User: The target is a DUF1918 domain-containing protein from Actinomycetes.

Target sequence: MKAQPGDWLIVERGDVDHHARRGRIEEVRGPDGTPPFVVQWSDSDHTVLVAPGPDAHVLTEAEATKSR

Starting antibody Fv, each chain numbered sequentially: VH: EVQLVESGPALVKPTQTLTLTCSFSGFSLSDSNVFISWIRQPPGKALEWLALINAYPANDYITYSSSLKTRLTISKDTSKSQVVLTMTNMDPVDTATYYCARFRMESDGGGNYVDLWGRGTLVTVSS VL: QPVLTQPPSASGTPGQRVTISCSGSSSNIGRDSASWYQQVPGTAPKLLIYGNSNRASGVPDRFSGSKSATSASLAISGLQSEDEADYYCAALDLDDGGEFVFGGGTKLTVL

Predicted structure:
Amino acid sequence: MKAQPGDWLIVERGDVDHHARRGRIEEVRGPDGTPPFVVQWSDSDHTVLVAPGPDAHVLTEAEATKSR
Amino acid sequence: EVQLVESGPALVKPTQTLTLTCSFSGFSLSDSNVFISWIRQPPGKALEWLALINAYPANDYITYSSSLKTRLTISKDTSKSQVVLTMTNMDPVDTATYYCARFRMESDGGGNYVDLWGRGTLVTVSS
Amino acid sequence: QPVLTQPPSASGTPGQRVTISCSGSSSNIGRDSASWYQQVPGTAPKLLIYGNSNRASGVPDRFSGSKSATSASLAISGLQSEDEADYYCAALDLDDGGEFVFGGGTKLTVL
Repeated sequence: MKAQPGDWLIVERGDVDHHARRGRIEEVRGPDGTPPFVVQWSDSDHTVLVAPGPDAHVLTEAEATKSR
Repeated sequence: EVQLVESGPALVKPTQTLTLTCSFSGFSLSDSNVFISWIRQPPGKALEWLALINAYPANDYITYSSSLKTRLTISKDTSKSQVVLTMTNMDPVDTATYYCARFRMESDGGGNYVDLWGRGTLVTVSS
Repeated sequence: QPVLTQPPSASGTPGQRVTISCSGSSSNIGRDSASWYQQVPGTAPKLLIYGNSNRASGVPDRFSGSKSATSASLAISGLQSEDEADYYCAALDLDDGGEFVFGGGTKLTVL
């Protein structure tokens, strides 16, 4: 999994709200565009350091807009 | 069974270099949210985080305690399921129990935390 | 120099509720979630709470965690004698590349 600042992290969720969790990748702290990422979640005022598991994928801003 | 086992010398002389090995088993190295961390605790004192490295087979992601970073080196050998910590120029104030720990960086509300601790190994620094 | 501040001690009688505070900043608890660890003397720490309020496997529901702004709190209801231990909060501090930071610890005595 690779990303650039400005990409979106999409985490598939198994809870009752049925919406994937979406966060903007503010920084890439791993080498060569790899995790971990500093992520600003859409449902939070905070940024967190995240190493995504197999339930997550990266979209460009354009892709994330289409799949909302 | 998931395990973390610390190994290294029990006694180190001042100025010497400490080398500690963490051997881990029973969990997948393909999980990208799994990291190995070293944490120490001087007798009767608080926990102090030292360093972290990604456990999965990819380019190294490494962080160090800012106050100790000039003395610390962390590395991994994923083929042996081992992480090695080196700490230079040991001093009696570095006497502590050193823990190997599994660290998680979760994206689903779990956040950043230690989910598993080794038993720890006491390292005494004395002349 | 603990980045996270905890009271050095707390106490209660069996059956009561005790809370342990953890005061941080906008760069740690304010950005990351808090986690809590129990250490029985002579043993390694164990995870109690992660993600501010999630209980680790096997932890009784009388342990609960919460976060407000830059502070976290651990509550123990129905206090029992086996709860006598040291308790540490922790969070990732995201300034400068990231460090995991611990509070100074709280010694809980059950009277």

All structures and binding effects here are computed rather than measured.

Does binding get worse or better with heavy F35R/light L94F?

Model: Much worse, the predictions say. In the parent, heavy Phe35 rests against target Ala51 and light Leu94 against target Leu49, but the variant has no reliable pose. Added charge or bulk could spoil these nonpolar contacts, though neither swap can be singled out.

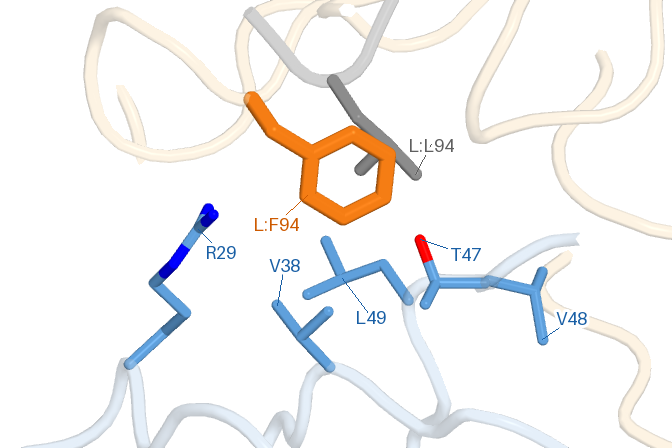
Light L94F near target Arg29, Val38 and Leu49, with the old side chain gray, the new one orange and the target blue. Here and below, any dashes link polar atoms that lie close in one sampled model; the discussion ignores those that don't recur across predictions.

User: Tell me whether light R31V binds better or worse than the parent.

Model: Worse, as modelled. Light Arg31 hydrogen-bonds to target Thr47, and with valine the complex cannot be placed confidently. The site probably prefers a long, polar side chain.

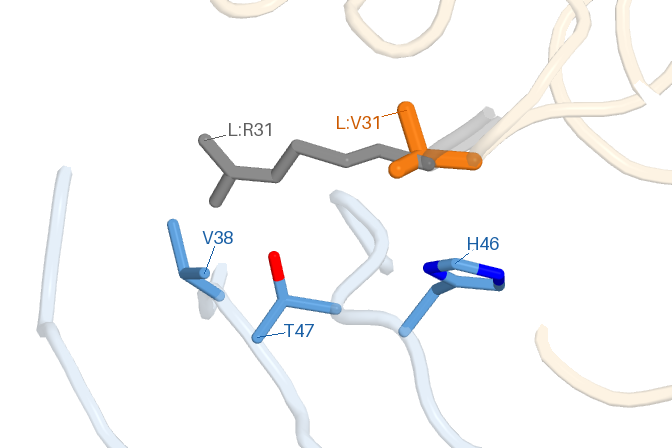
Light R31V beside target Val38, His46 and Thr47.

User: Can heavy R104Y/D108G out-bind the parent?

Model: Yes, it is predicted to, and it becomes the parent. Neither residue at heavy 104 holds a steady contact. Heavy Asp108 only grazes target Arg21, whereas the glycine backbone hydrogen-bonds to Arg13 and Arg21. Heavy Glu106 gains a salt bridge to target Arg21, a hydrogen bond to Trp41 and packing on Val48.

Meanwhile, heavy Asn59 lets go of target Pro31 and Asp32, and heavy Met105 loses its backbone bond to Ala51. The CDR-H3 loop seems to resettle, but either swap could be responsible.

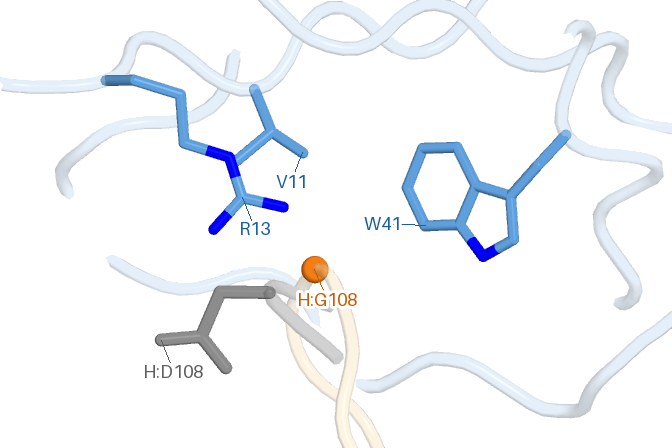
Heavy D108G with target Val11, Arg13 and Trp41.

User: Before I order light G98V, does it hurt binding?

Model: No, it is expected to help, and it carries forward. Light Gly98 in CDR-L3 just brushes target Arg29, while valine packs against Leu49, probably covering more of that hydrophobic side chain. Light Gly97 also picks up a backbone hydrogen bond to target Arg29, although heavy Tyr61 loses its packing there.

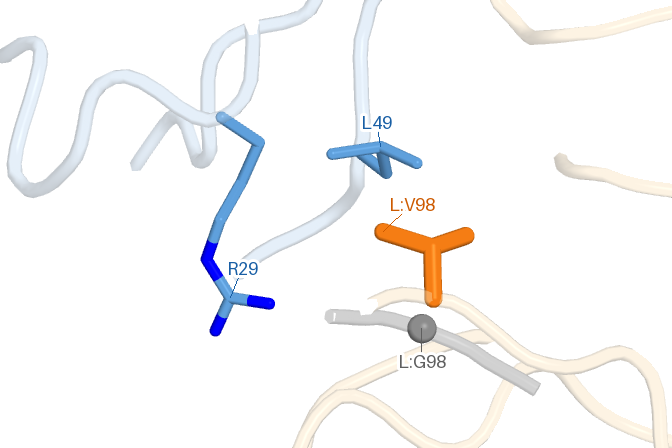
Light G98V next to target Arg29 and Leu49.

User: Would you expect heavy S32I/heavy N112F/light L94I to loosen the hold?

Model: Yes, the predicted hold loosens greatly, with no dependable pose. In the parent, heavy Ser32 and Asn112 hydrogen-bond to the target backbone at Pro52 and Leu49, respectively. Light Leu94 packs on target Leu49 and bonds to Arg29 through its backbone. Isoleucine and phenylalanine side chains cannot hydrogen-bond, a plausible cost, but the three swaps share the result.

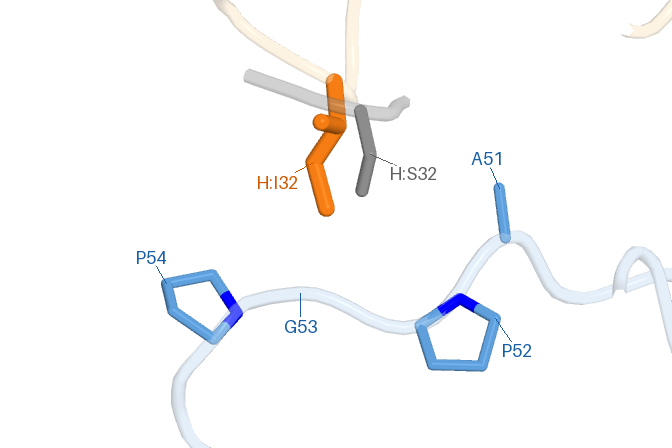
Heavy S32I laid onto the parent's pose, near target Ala51, Pro52 and Gly53.

User: Would heavy Y61L/light L94I tighten or loosen the grip?

Model: Loosen it, by prediction. Heavy Tyr61 in CDR-H2 packs on target Pro36, while leucine only skims Pro35 and Pro36. Light Ile94 keeps leucine's contacts and adds target Val38, and light Asp95 gains a backbone bond to Arg29. Aromatic rings stack well on proline, so losing tyrosine is the likelier cause, though it is not tested alone.

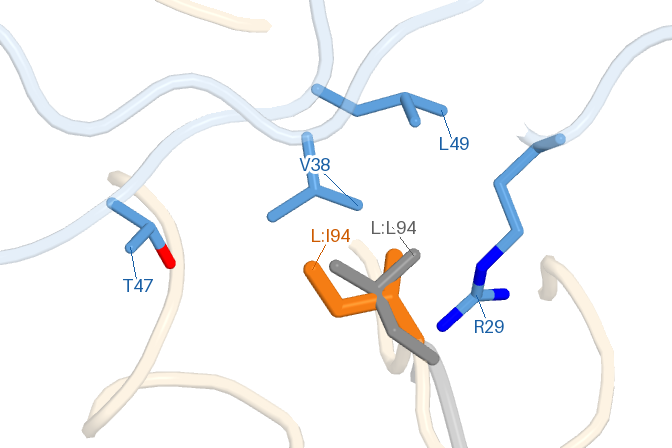
Light L94I among target Arg29, Val38, Thr47 and Leu49.

User: Does binding get worse or better with heavy S107I?

Model: Far worse, in the model. Heavy Ser107 lightly touches target Val11, Trp41 and the stretch from Val50 to Gly53, and the isoleucine variant finds no convincing pose. Those faint contacts may mark a confined space with no room for a branched side chain.

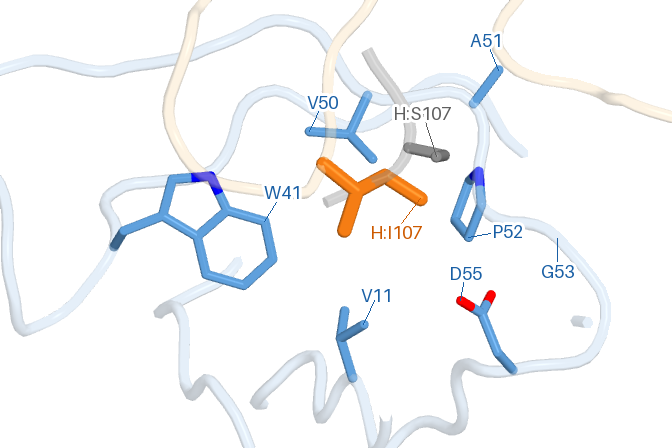
Heavy S107I with target Val11, Trp41 and Val50 through Gly53.

User: Does heavy G108D/light R31K/light D95G leave binding better or worse?

Model: Better, as computed, making this the new parent. Heavy Asp108 replaces glycine's backbone bond to target Arg21 with salt bridges to Arg13 and Arg21 and packing on Val11, while heavy Glu106 loses its Arg21 bridge.

Light Lys31 matches arginine, with a salt bridge to target Glu27, a backbone bond to Thr47 and a like charge near Arg29. Light Asp95 has no steady contact, but glycine there bonds to target Arg29 through its backbone. This variant alone cannot show which swap helps.

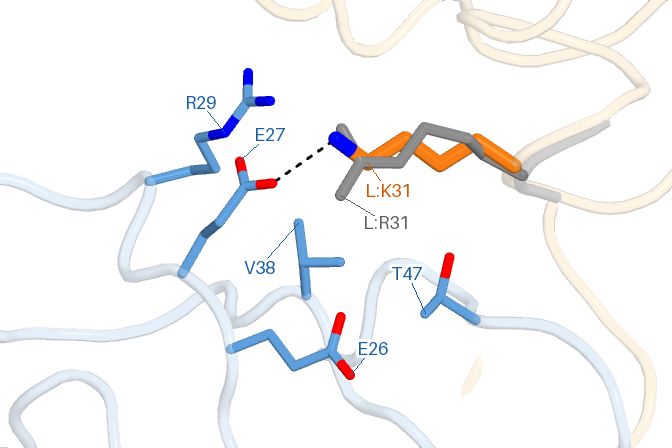
Light R31K near target Glu27, Arg29 and Thr47.

User: Can heavy Y56G/D108G out-bind the parent?

Model: No, it is a predicted tie, so the parent stays. Heavy 56 has no lasting contact as tyrosine or glycine. Heavy Gly108 trades aspartate's salt bridges and packing for a backbone bond to target Arg21, and heavy Glu106 regains its bridge to that arginine, perhaps compensating.

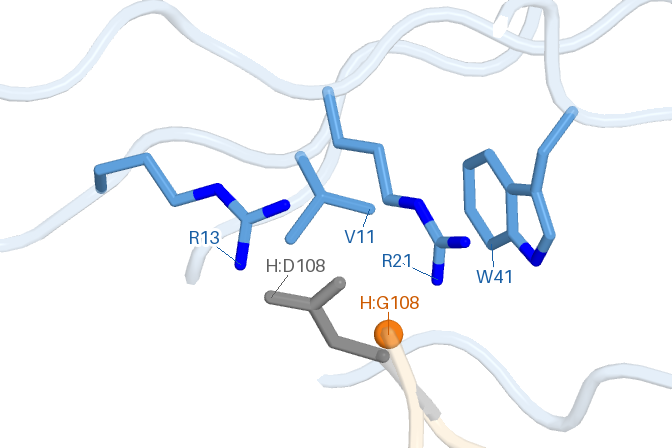
Heavy D108G beside target Val11, Arg13, Arg21 and Trp41.

User: Does heavy L29V/D108G hurt binding?

Model: No, it is modelled as essentially neutral. Heavy 29 stays off the target, and the same exchange occurs at heavy 108 and 106. Light Lys31 gains a backbone-to-backbone bond with target Thr47, while heavy Tyr61 slips off Gly30.

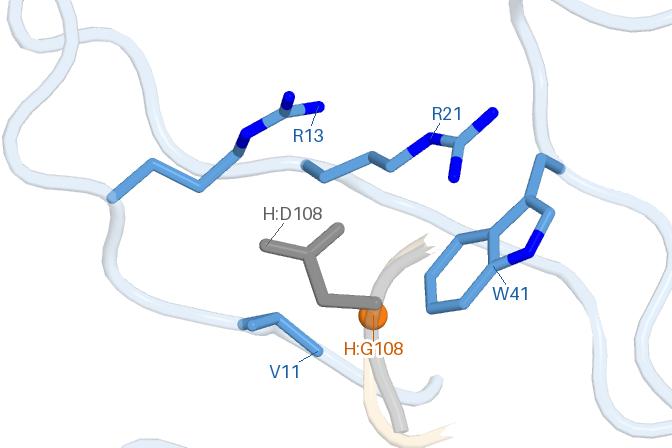
Heavy D108G near target Val11, Arg13, Arg21 and Trp41.

User: Would you expect heavy L29V/heavy V34I/light G30E to loosen the hold?

Model: No, the predicted hold is about unchanged. Both CDR-H1 swaps are conservative and make no steady contact before or after. Light Gly30 has none either, and glutamate merely grazes target His46, apparently too lightly to matter.

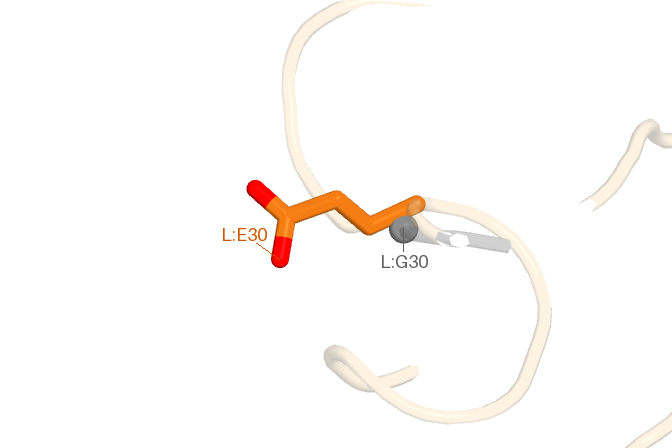
Light G30E, with no target residue close enough to draw.

User: Would heavy D108G alone tighten or loosen the grip?

Model: Neither, the computation suggests. Heavy Asp108's contacts with target Val11, Arg13 and Arg21 again give way to a backbone bond, and heavy Glu106 bridges to Arg21. Either acid seems able to serve that arginine. This also points to light R31K, light D95G or both as the source of the earlier gain.

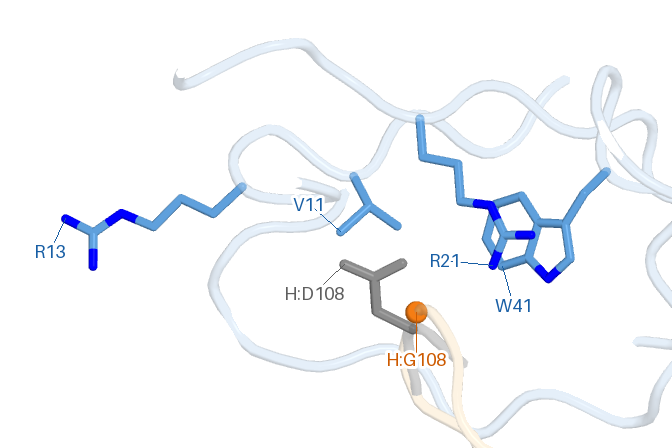
Heavy D108G with target Val11, Arg13, Arg21 and Trp41.

User: Does binding get worse or better with heavy A55P/N59P?

Model: Most likely neither, going by the prediction. These CDR-H2 positions have no steady contact in parent or variant. Proline restricts the backbone, yet the only contact lost is heavy Tyr61 on target Gly30.

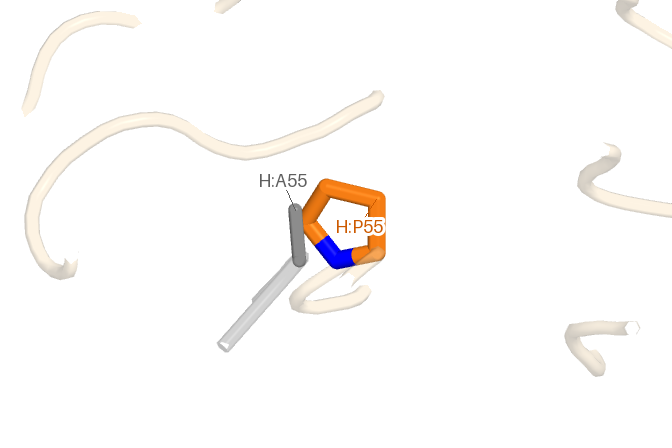
Heavy A55P, with no target residue near enough to show.

User: Tell me whether heavy E106D binds better or worse than the parent.

Model: It is predicted to bind worse. Aspartate keeps glutamate's packing on target Val48 and backbone bond with Ala51, but loses the hydrogen bond to Trp41. Heavy Asp108 also loses its packing on target Val11 and both salt bridges. The charge is the same, so being one carbon shorter probably costs the reach that helps seat the loop.

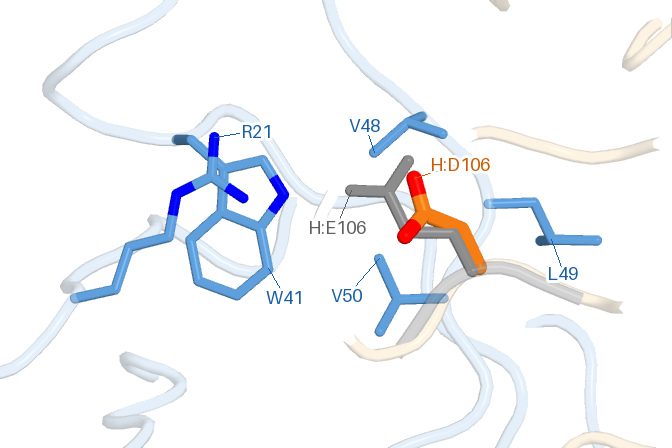
Heavy E106D among target Arg21, Trp41, Val48, Leu49 and Val50.

User: Can heavy V34I out-bind the parent?

Model: No, they tie in the model. Neither side chain steadily touches the target, so the extra carbon seems to make little difference.

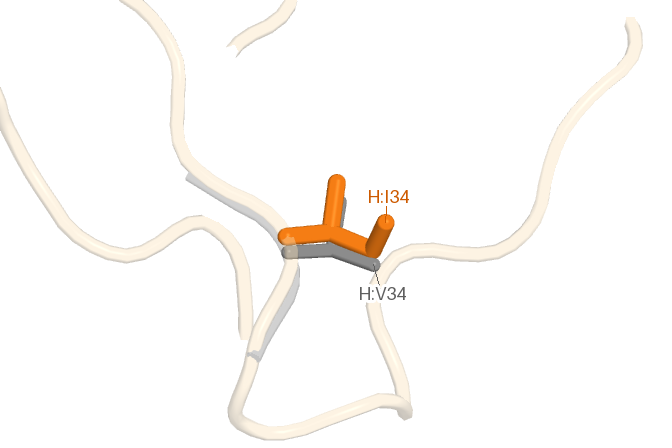
Heavy V34I, with no target residue within drawing range.

User: Which design is best overall, and what does this target want?

Model: The best carries heavy R104Y and light R31K/D95G/G98V, with heavy 108 back at its original aspartate. It is predicted to bind far better than the start, with a confidently modelled interface.

Final sequence: VH: EVQLVESGPALVKPTQTLTLTCSFSGFSLSDSNVFISWIRQPPGKALEWLALINAYPANDYITYSSSLKTRLTISKDTSKSQVVLTMTNMDPVDTATYYCARFYMESDGGGNYVDLWGRGTLVTVSS VL: QPVLTQPPSASGTPGQRVTISCSGSSSNIGKDSASWYQQVPGTAPKLLIYGNSNRASGVPDRFSGSKSATSASLAISGLQSEDEADYYCAALDLGDGVEFVFGGGTKLTVL

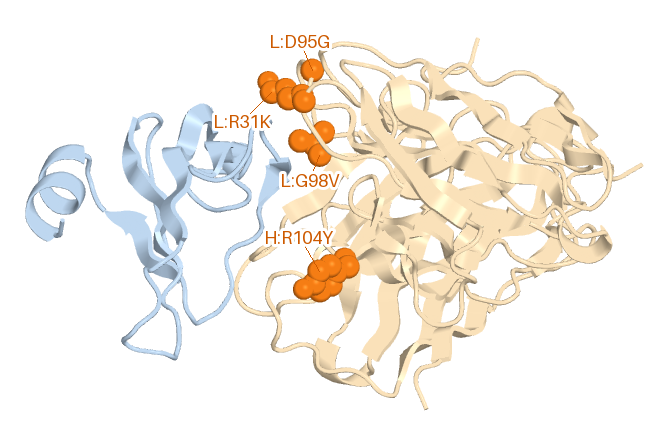
The final complex, with the target pale blue, the binder pale orange and side chains that differ from the start as orange spheres.

The predictions favor hydrophobic cover for target Leu49, supplied by heavy Met105 and light Leu92, Leu94 and Val98, and probably an aromatic ring at heavy 61 against target Pro36. In CDR-H3, they favor glutamate at heavy 106 to reach target Trp41 and a small residue at 107, while aspartate and glycine do about equally well at 108.

The favored design also has a long, basic side chain at light 31 near target Glu27, CDR-L3 backbone bonds to target Arg29, and polar heavy Ser32 and Asn112 bonding to the target's backbone.

The predictions argue against bulk at heavy 107, a shorter acid at heavy 106 and valine at light 31. They also discourage the tested combinations that put charge or bulk on nonpolar contacts, or hydrophobic side chains in place of hydrogen-bonding ones.